A minibinder against the Cas2 endoribonuclease

An arginine on one helix of the target offers a binder two kinds of partner at once: a charged tip that can pair with a carboxylate, and a hydrocarbon stem that can lie against a ring. The target is CRISPR-associated endoribonuclease Cas2 2 from Cyanophyceae, and the binder is a three-helix protein of 67 residues.

Target sequence: MDFWLVCYDVRDDKRRRKLAKLLEQRCQRVQYSVFECPLPEKVLTDLLHRRWLKELNLKEDSLRAYPLQRQSRSQAKIFGSPDLYEPPDFLIL

Starting binder: NLEEISEEDFDILLDEVIEAIAKENGIPQNYAFMALVEALLEASGGDYEKAKEMFLKFAKIYKKLNQ

Backbone model:
């Protein structure tokens, strides 16, 4: 499964809160403006184009999505809370 | 029918199915979404367009069972 690190810098508080809510519905929040999305590229790209980017004013806001391979993510150095989460599989449901 | 769904209607249907899965399993919506994506891509052999078609078939059955 692919992982994506999505982070943003959004100037307006209202747009920022709305974008954060959309990301929380599909990804795991790991810092205020940083999310991990265990999603294939095609799924992530569809979410970006169809939903998330519509909340940005591209003249003053930015969003970055960095691919993370599972092995690279497992080597992350994390201090404080939270620790690495494990994405659910279908069999857990 | 379901194969000619608009992008907006697809998103509405997806949101409805995810919310139902989350409620039925007592989990957050993001976990329900991640699990659904994993299951559909596993069943479709990683084919994104096939996974979307399989989702539409699942959603139709799911709505009939919950009517």

That arginine is Arg26. In the starting complex, the binder's first helix presents acidic side chains to it and to target Arg50 and Arg51. The second helix covers a nonpolar stretch of the target that includes Pro38, Leu39, Val43 and Leu47, and the third reaches target Lys42 and Asp46. All structures and binding effects here come from computation, and none has been measured. Each round alters the best design so far, called the parent, and only an improvement replaces it.

Round 1 makes the changes Ile18Leu, Gln29Leu and Phe33Gly. In the parent, Ile18 grazes target Arg26, Gln29 grazes target Gln25 and Arg26, and Phe33 rests against target Arg26, Leu39, Val43 and Leu47. Under these changes, predicted binding is far worse, and the binder cannot be placed reliably. Loss of the ring from its nonpolar seat is a plausible cause, though the changes are not separated.

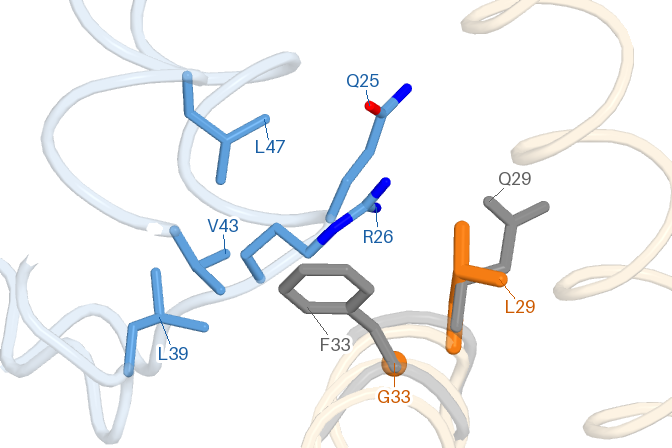
Phe33Gly and Gln29Leu, with old side chains in gray, new ones in orange, and target residues including Arg26, Leu39 and Val43 in blue. In every panel, a dashed line is a polar contact in that particular model; only those that persist from model to model count as bonds in the text.

Round 2 combines Asp15Trp, Tyr31Val and Phe33Trp. Binder Asp15 forms salt bridges with target Arg26 and Arg51, Tyr31 leans on target Pro88, and Phe33 occupies the nonpolar patch. The computed verdict on this variant is strongly detrimental. No dependable complex emerges, which could reflect the lost charge pairing, crowding by the larger rings, or both.

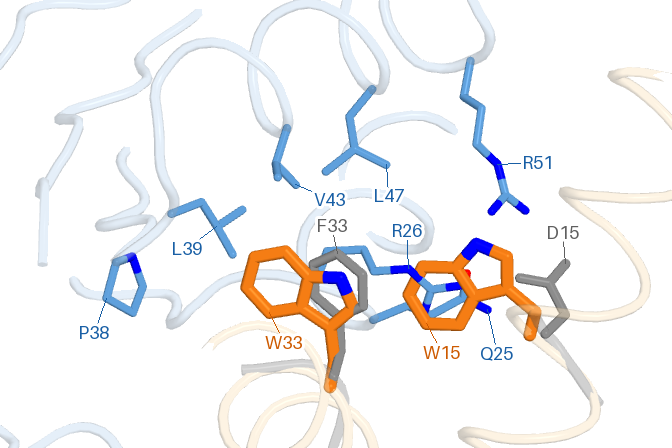
Phe33Trp and Asp15Trp, overlaid on the parent's pose, with target Arg26, Leu39, Leu47 and Arg51.

Round 3 tries Tyr31Arg, Phe33Ser and Ala35Ile, at binder positions that touch the target's Pro88, nonpolar patch and Leu93, respectively. For binding to the target, the set is predicted to be very harmful. The binding arrangement becomes uncertain. A small polar serine would cover little of the patch, but its companions may share the blame.

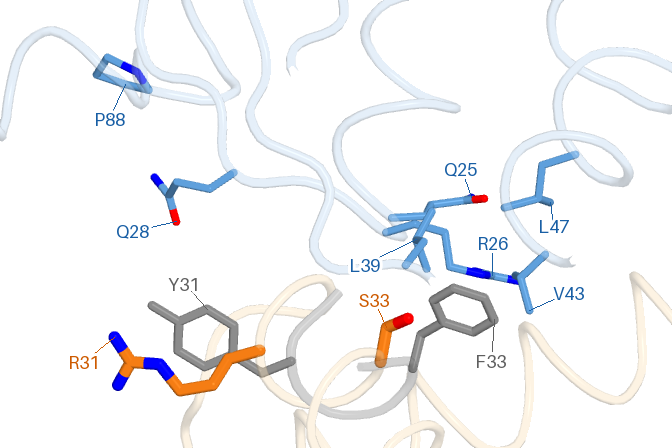
Phe33Ser and Tyr31Arg, with target Arg26, Leu39, Val43 and Pro88.

Round 4 makes Tyr31Phe alone, removing the hydroxyl from the ring beside target Pro88. Following this change, modelled binding is essentially unaltered. The new ring only brushes target Gln28, suggesting that the proline contact contributes little.

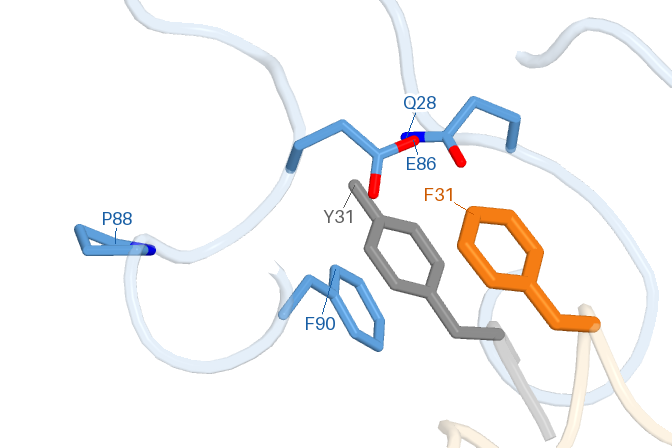
Tyr31Phe, with target Gln28, Glu86, Pro88 and Phe90.

Round 5 introduces Ile27Pro, Met34Ile and Ala39Tyr. Binder Ile27 lies in a loop with no lasting target contact, while in the second helix Met34 meets target Cys27, Pro38 and Pro88, and Ala39 meets target Phe90. Under these changes, binding is expected to be far worse. No trustworthy pose remains to show why. A stiffened loop, a branched residue in the helix and a bulky ring in place of a methyl group are all possible causes.

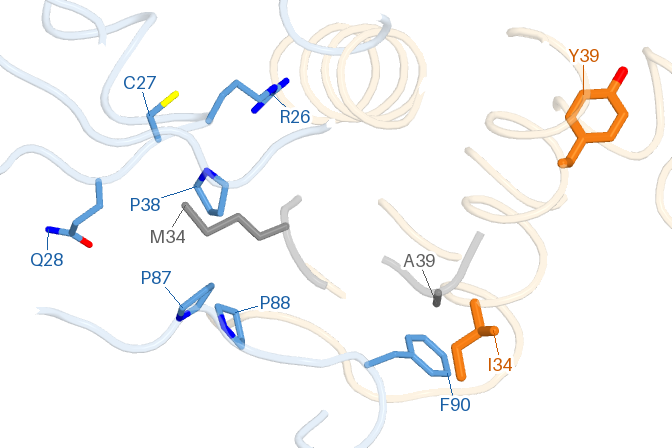
Met34Ile and Ala39Tyr, overlaid on the parent's pose, with target Cys27, Pro38, Pro88 and Phe90.

Round 6 tests Tyr31Val by itself, again replacing the ring that meets target Pro88. The prediction rates this variant inconsequential. Valine keeps the proline contact, and binder Gln29 settles against target Gln25. Position 31 apparently needs no aromatic ring, which points toward the tryptophans as the trouble in round 2.

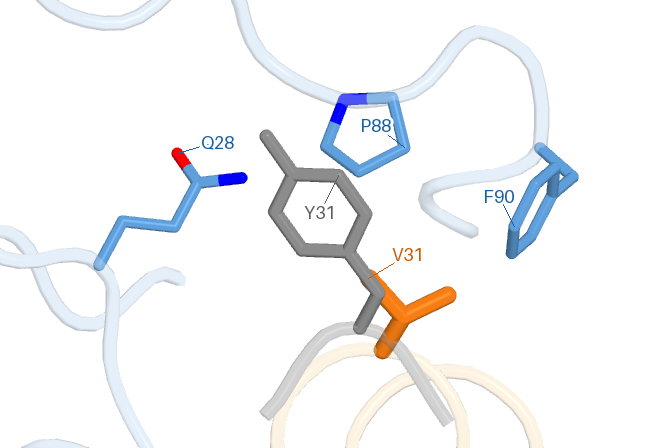
Tyr31Val, with target Gln28, Pro88 and Phe90.

Round 7 makes Leu14Glu in the first helix, where the leucine has no regular partner on the target. For predicted binding, the change is highly beneficial, and the variant becomes the parent. Glu14 lies against target Arg26 and forms salt bridges with Arg26, Arg50 and Arg51. Binder Glu7 trades a backbone hydrogen bond to target Arg50 for a salt bridge with target Lys54, while binder Phe10 and Met34 gain contacts with target Arg50 and Leu91, respectively. The likely explanation is that a carboxylate now sits amid clustered positive charges, which leucine could not complement.

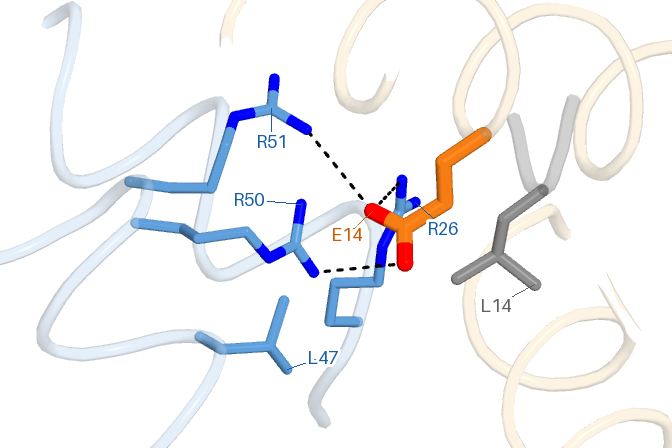
Leu14Glu, with target Arg26, Leu47, Arg50 and Arg51.

Round 8 combines Glu4Asp near the amino terminus, Asn25Met in the first helix and Lys63Leu in the third. None of the old residues consistently touches the target. Following these changes, computed binding is about the same. The replacements also stay clear, which probably accounts for the result.

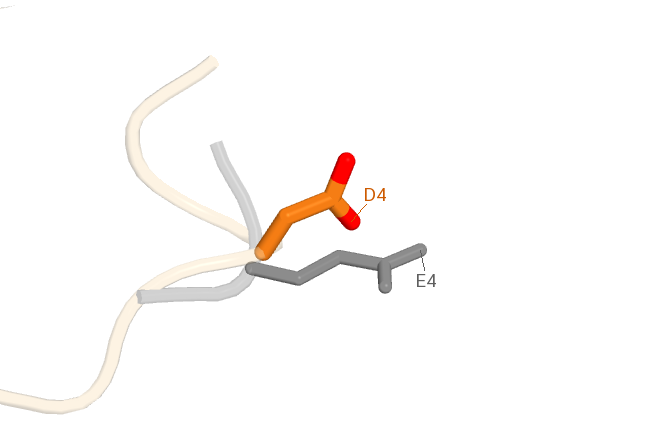
Glu4Asp, with no target residue near enough to draw.

Round 9 makes Asn30Asp, Ala35Phe and Lys52Gln. Binder Asn30 sits against target Arg26 and Cys27, hydrogen bonds to the Cys27 backbone and shares a backbone hydrogen bond with target Gln25. Ala35 skims target Phe90, and Lys52 forms a salt bridge with target Asp46. Under this combination, predicted binding is worse. Asp30 loses the bond to Cys27, as suits a side chain with no donor, and Gln52 loses the salt bridge. Phe35 reaches target Leu91, and binder Ile21 and Asn25 also engage the target's carboxy-terminal tail, while binder Tyr31 and Met34 give up contacts. The gains along the tail seem not to cover the losses.

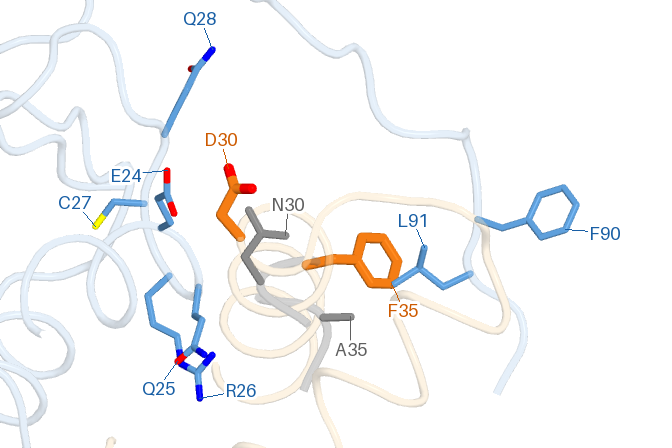
Asn30Asp and Ala35Phe, with target Gln25, Arg26, Cys27, Phe90 and Leu91.

Round 10 makes the single change Phe33Gln, at the ring lying among target Arg26, Leu39, Val43 and Leu47. The modelled verdict is severely detrimental, and the binder has no well-defined placement. Here the effect belongs to position 33 alone. A polar amide is presumably costly to bury against aliphatic side chains, and the presence of binder Glu14 does not make up for it.

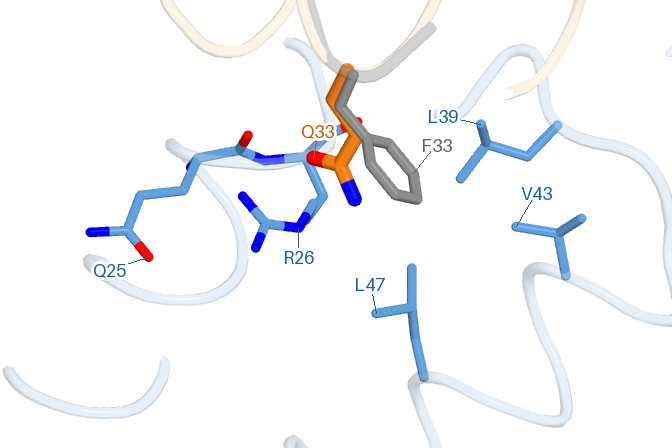
Phe33Gln, overlaid on the parent's pose, with target Arg26, Leu39, Val43 and Leu47.

Round 11 tries Phe10Glu, replacing a first-helix ring that lies on target Arg50. For binding, this change is predicted to be harmful. Glu10 finds no stable partner, and binder Glu14 loses its salt bridge to target Arg51. An acid near the arginines evidently needs suitable geometry, and here a flat ring against arginine seems worth more than added charge.

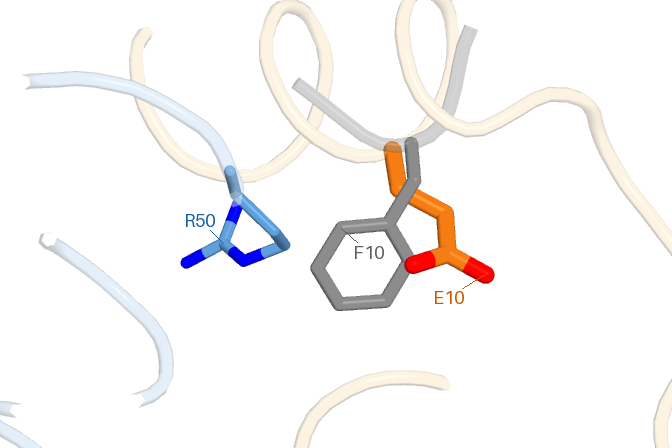
Phe10Glu, with target Arg50.

Round 12 combines Asn30Gln, Phe33Leu and Leu41Ala. In the parent, Asn30 bonds to the target backbone at Gln25 and Cys27, Phe33 fills the nonpolar patch, and Leu41 touches target Pro40. Following these changes, expected binding is greatly reduced, with no credible docking. Smaller side chains may leave the patch underfilled, although leucine at position 33 cannot be judged apart from the other changes.

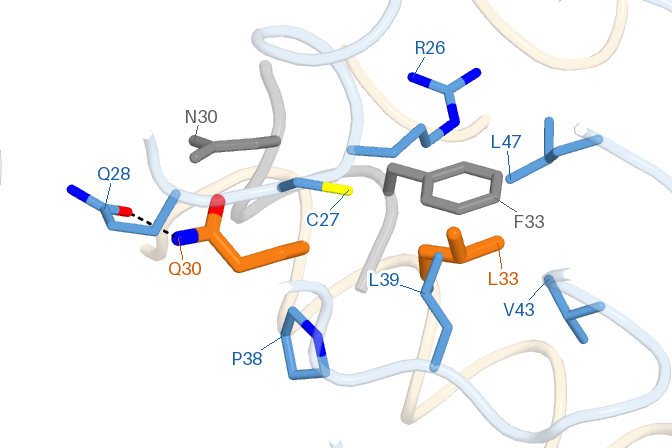
Asn30Gln and Phe33Leu, with target Arg26, Cys27, Leu39 and Val43.

Round 13 makes Met34Pro, where the methionine touches target Cys27, Pro38 and Leu91. Under this change, modelled binding is practically unaffected. The proline meets target Pro38, Leu39 and Pro87, binder Ile21 and Asn25 reach the target's tail, and binder Tyr48 stops packing against target Asp46. Proline often disrupts a helix, but may be tolerated here because it comes fairly early in the helix and supplies nonpolar contacts of its own.

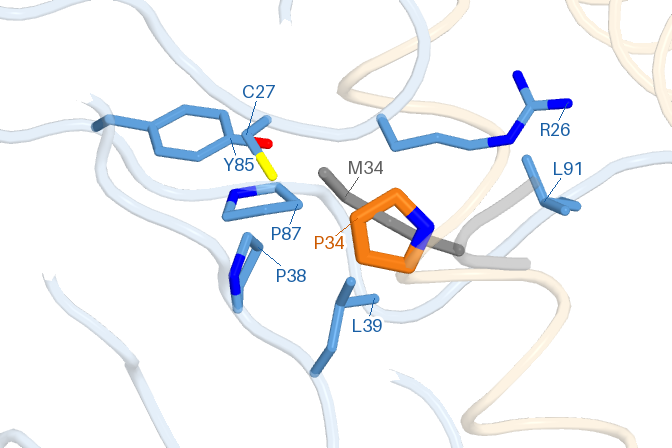
Met34Pro, with target Cys27, Pro38, Leu39, Pro87 and Leu91.

Round 14 introduces Glu7Trp, at a residue that lies against target Arg50 and pairs with target Lys54. The variant is computed to be detrimental. Tryptophan keeps the arginine contact but cannot form the salt bridge, and binder Met34 moves from target Leu91 to Pro88. The missing charge pair is the simplest explanation.

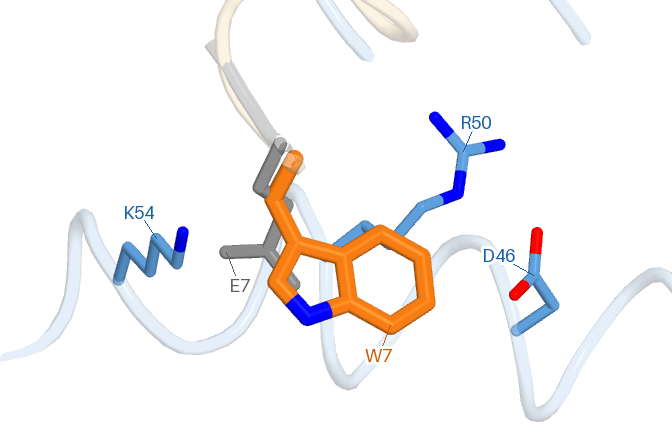
Glu7Trp, with target Asp46, Arg50 and Lys54.

Round 15 makes Ile18Val, shortening a first-helix side chain that just reaches target Arg26. For predicted binding, the change is beneficial, and it joins Leu14Glu in the parent. Valine touches the arginine just as lightly, and binder Leu41 loses its contact with target Pro40. These contacts do not explain the gain.

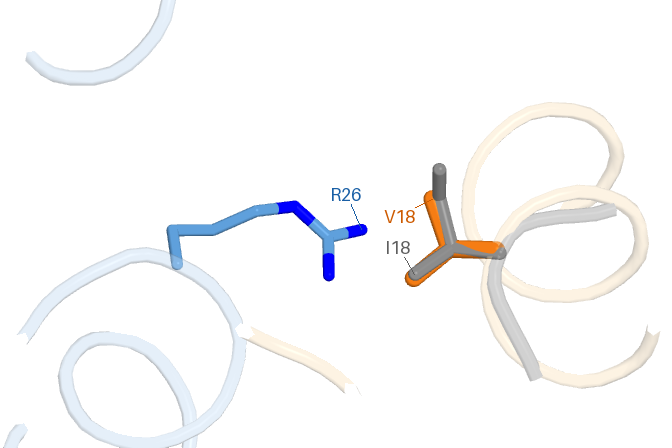
Ile18Val, with target Arg26.

Round 16 tests Asn25Met alone, at a position with no persistent target contact in this parent. Following the change, computed binding is much as before. Methionine finds no partner either, so it probably has little to add.

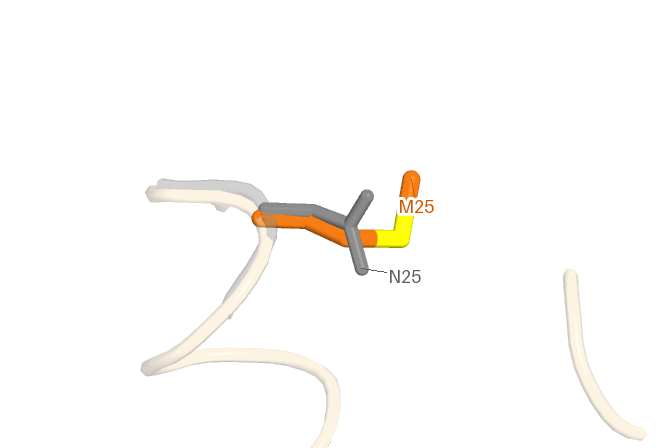
Asn25Met, with no target residue close enough to show.

Round 17 combines Asn30Val, Met34Ser and Tyr48Ile. Binder Asn30 holds its hydrogen bonds to target Gln25 and Cys27, and Met34 touches target Cys27 and Pro38. Tyr48, in the third helix, covers target Lys42, Val43 and Asp46 and hydrogen bonds to the aspartate. Under these changes, predicted binding is better, and all three are carried forward.

Val30 gives up the hydrogen bonds but fits against target Arg26, Cys27 and Pro38. Ser34 bonds to the backbone of that proline, and Ile48 keeps the tyrosine's packing without its hydrogen bond. Binder Gln29 leaves target Gln25 to bond with target Arg26, the backbone of binder Gly46 bonds to target Lys42, and binder Leu41 replaces Val37 against target Pro40. More compact side chains may let the surfaces settle together, but no single change can be credited.

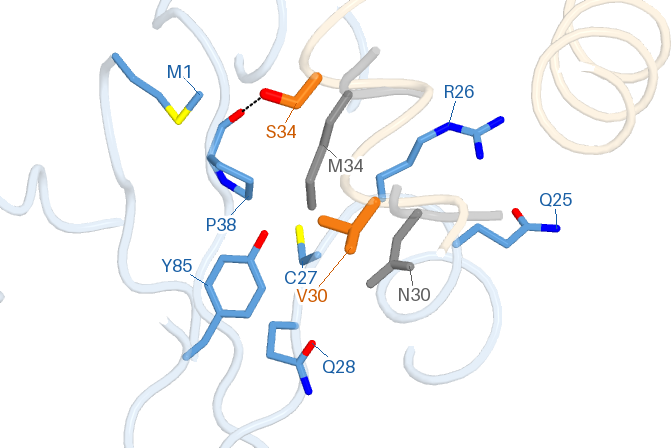
Asn30Val and Met34Ser, with target Gln25, Arg26, Cys27 and Pro38.

Round 18 makes Gln29Tyr, replacing the amide that hydrogen bonds to target Arg26. The predicted verdict is strongly detrimental. Tyrosine makes only glancing contact with target Gln25 and Arg26, and the binder shifts. Its Ile21 and Asn25 engage the target's tail, while its Glu7 loses the salt bridge to target Lys54, and its Phe10 and Asp11 lose their hold on target Arg50. The larger side chain seems to disturb the first helix's alignment with the basic surface.

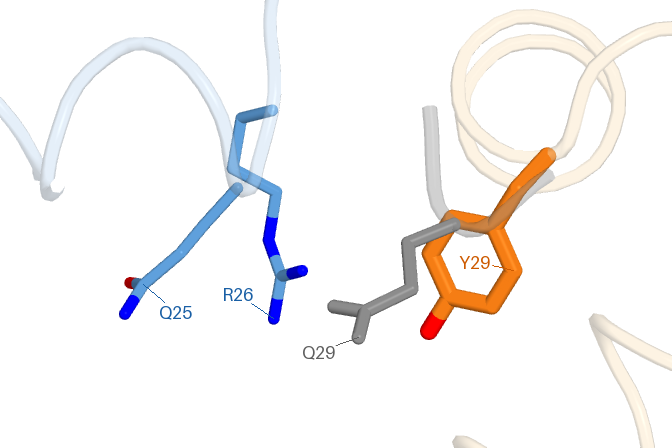
Gln29Tyr, with target Gln25 and Arg26.

Round 19 tries Leu65Glu in the third helix, where leucine makes no sustained target contact. For modelled binding, the change is inconsequential. The glutamate also stays off the target, suggesting that negative charge does little without a partner.

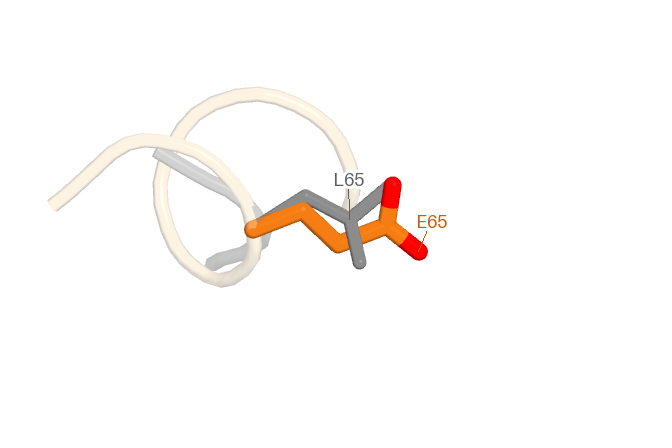
Leu65Glu, with no target residue within drawing range.

The best design overall is the one from round 17, which carries Leu14Glu, Ile18Val, Asn30Val, Met34Ser and Tyr48Ile. It is predicted to bind far better than the starting design, and its interface is modelled with confidence.

Final binder: NLEEISEEDFDILEDEVVEAIAKENGIPQVYAFSALVEALLEASGGDIEKAKEMFLKFAKIYKKLNQ

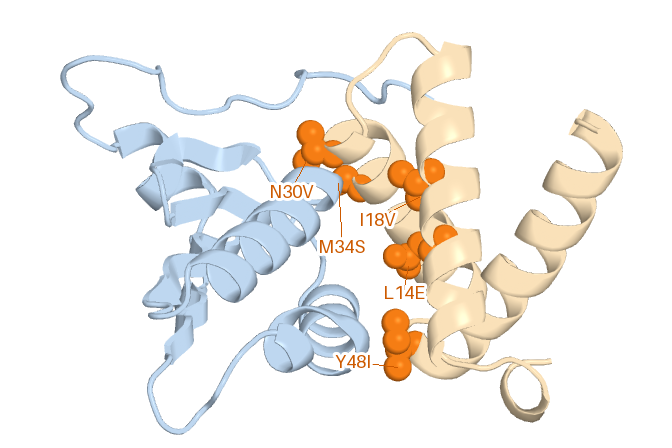
The final complex, with the target in pale blue, the binder in pale orange, and side chains that differ from the start as orange spheres.

The predictions favor a binder that satisfies both sides of target Arg26. On the charged side, they favor acids at binder positions 7, 11, 14 and 15, facing target Arg26, Arg50, Arg51 and Lys54, with the clearest evidence for Glu14 and Glu7. Among these acids, phenylalanine is preferred to glutamate at position 10, and valine to isoleucine at 18. On the nonpolar side, they favor binder Phe33 against target Leu39, Val43 and Leu47. Every variant lacking it fares far worse, although only glutamine is tested alone.

Around this core, the predictions favor binder Gln29 as a hydrogen-bond partner for target Arg26 and, as a group, compact Val30 and Ser34 beside target Pro38 with Ile48 over target Val43. Binder position 31 accepts phenylalanine or valine, and the changes confined to residues that stay off the target make little difference. What they disfavor is a polar residue at 33, a bulky ring at 7 or 29, and contacts with the target's tail gained at the expense of salt bridges.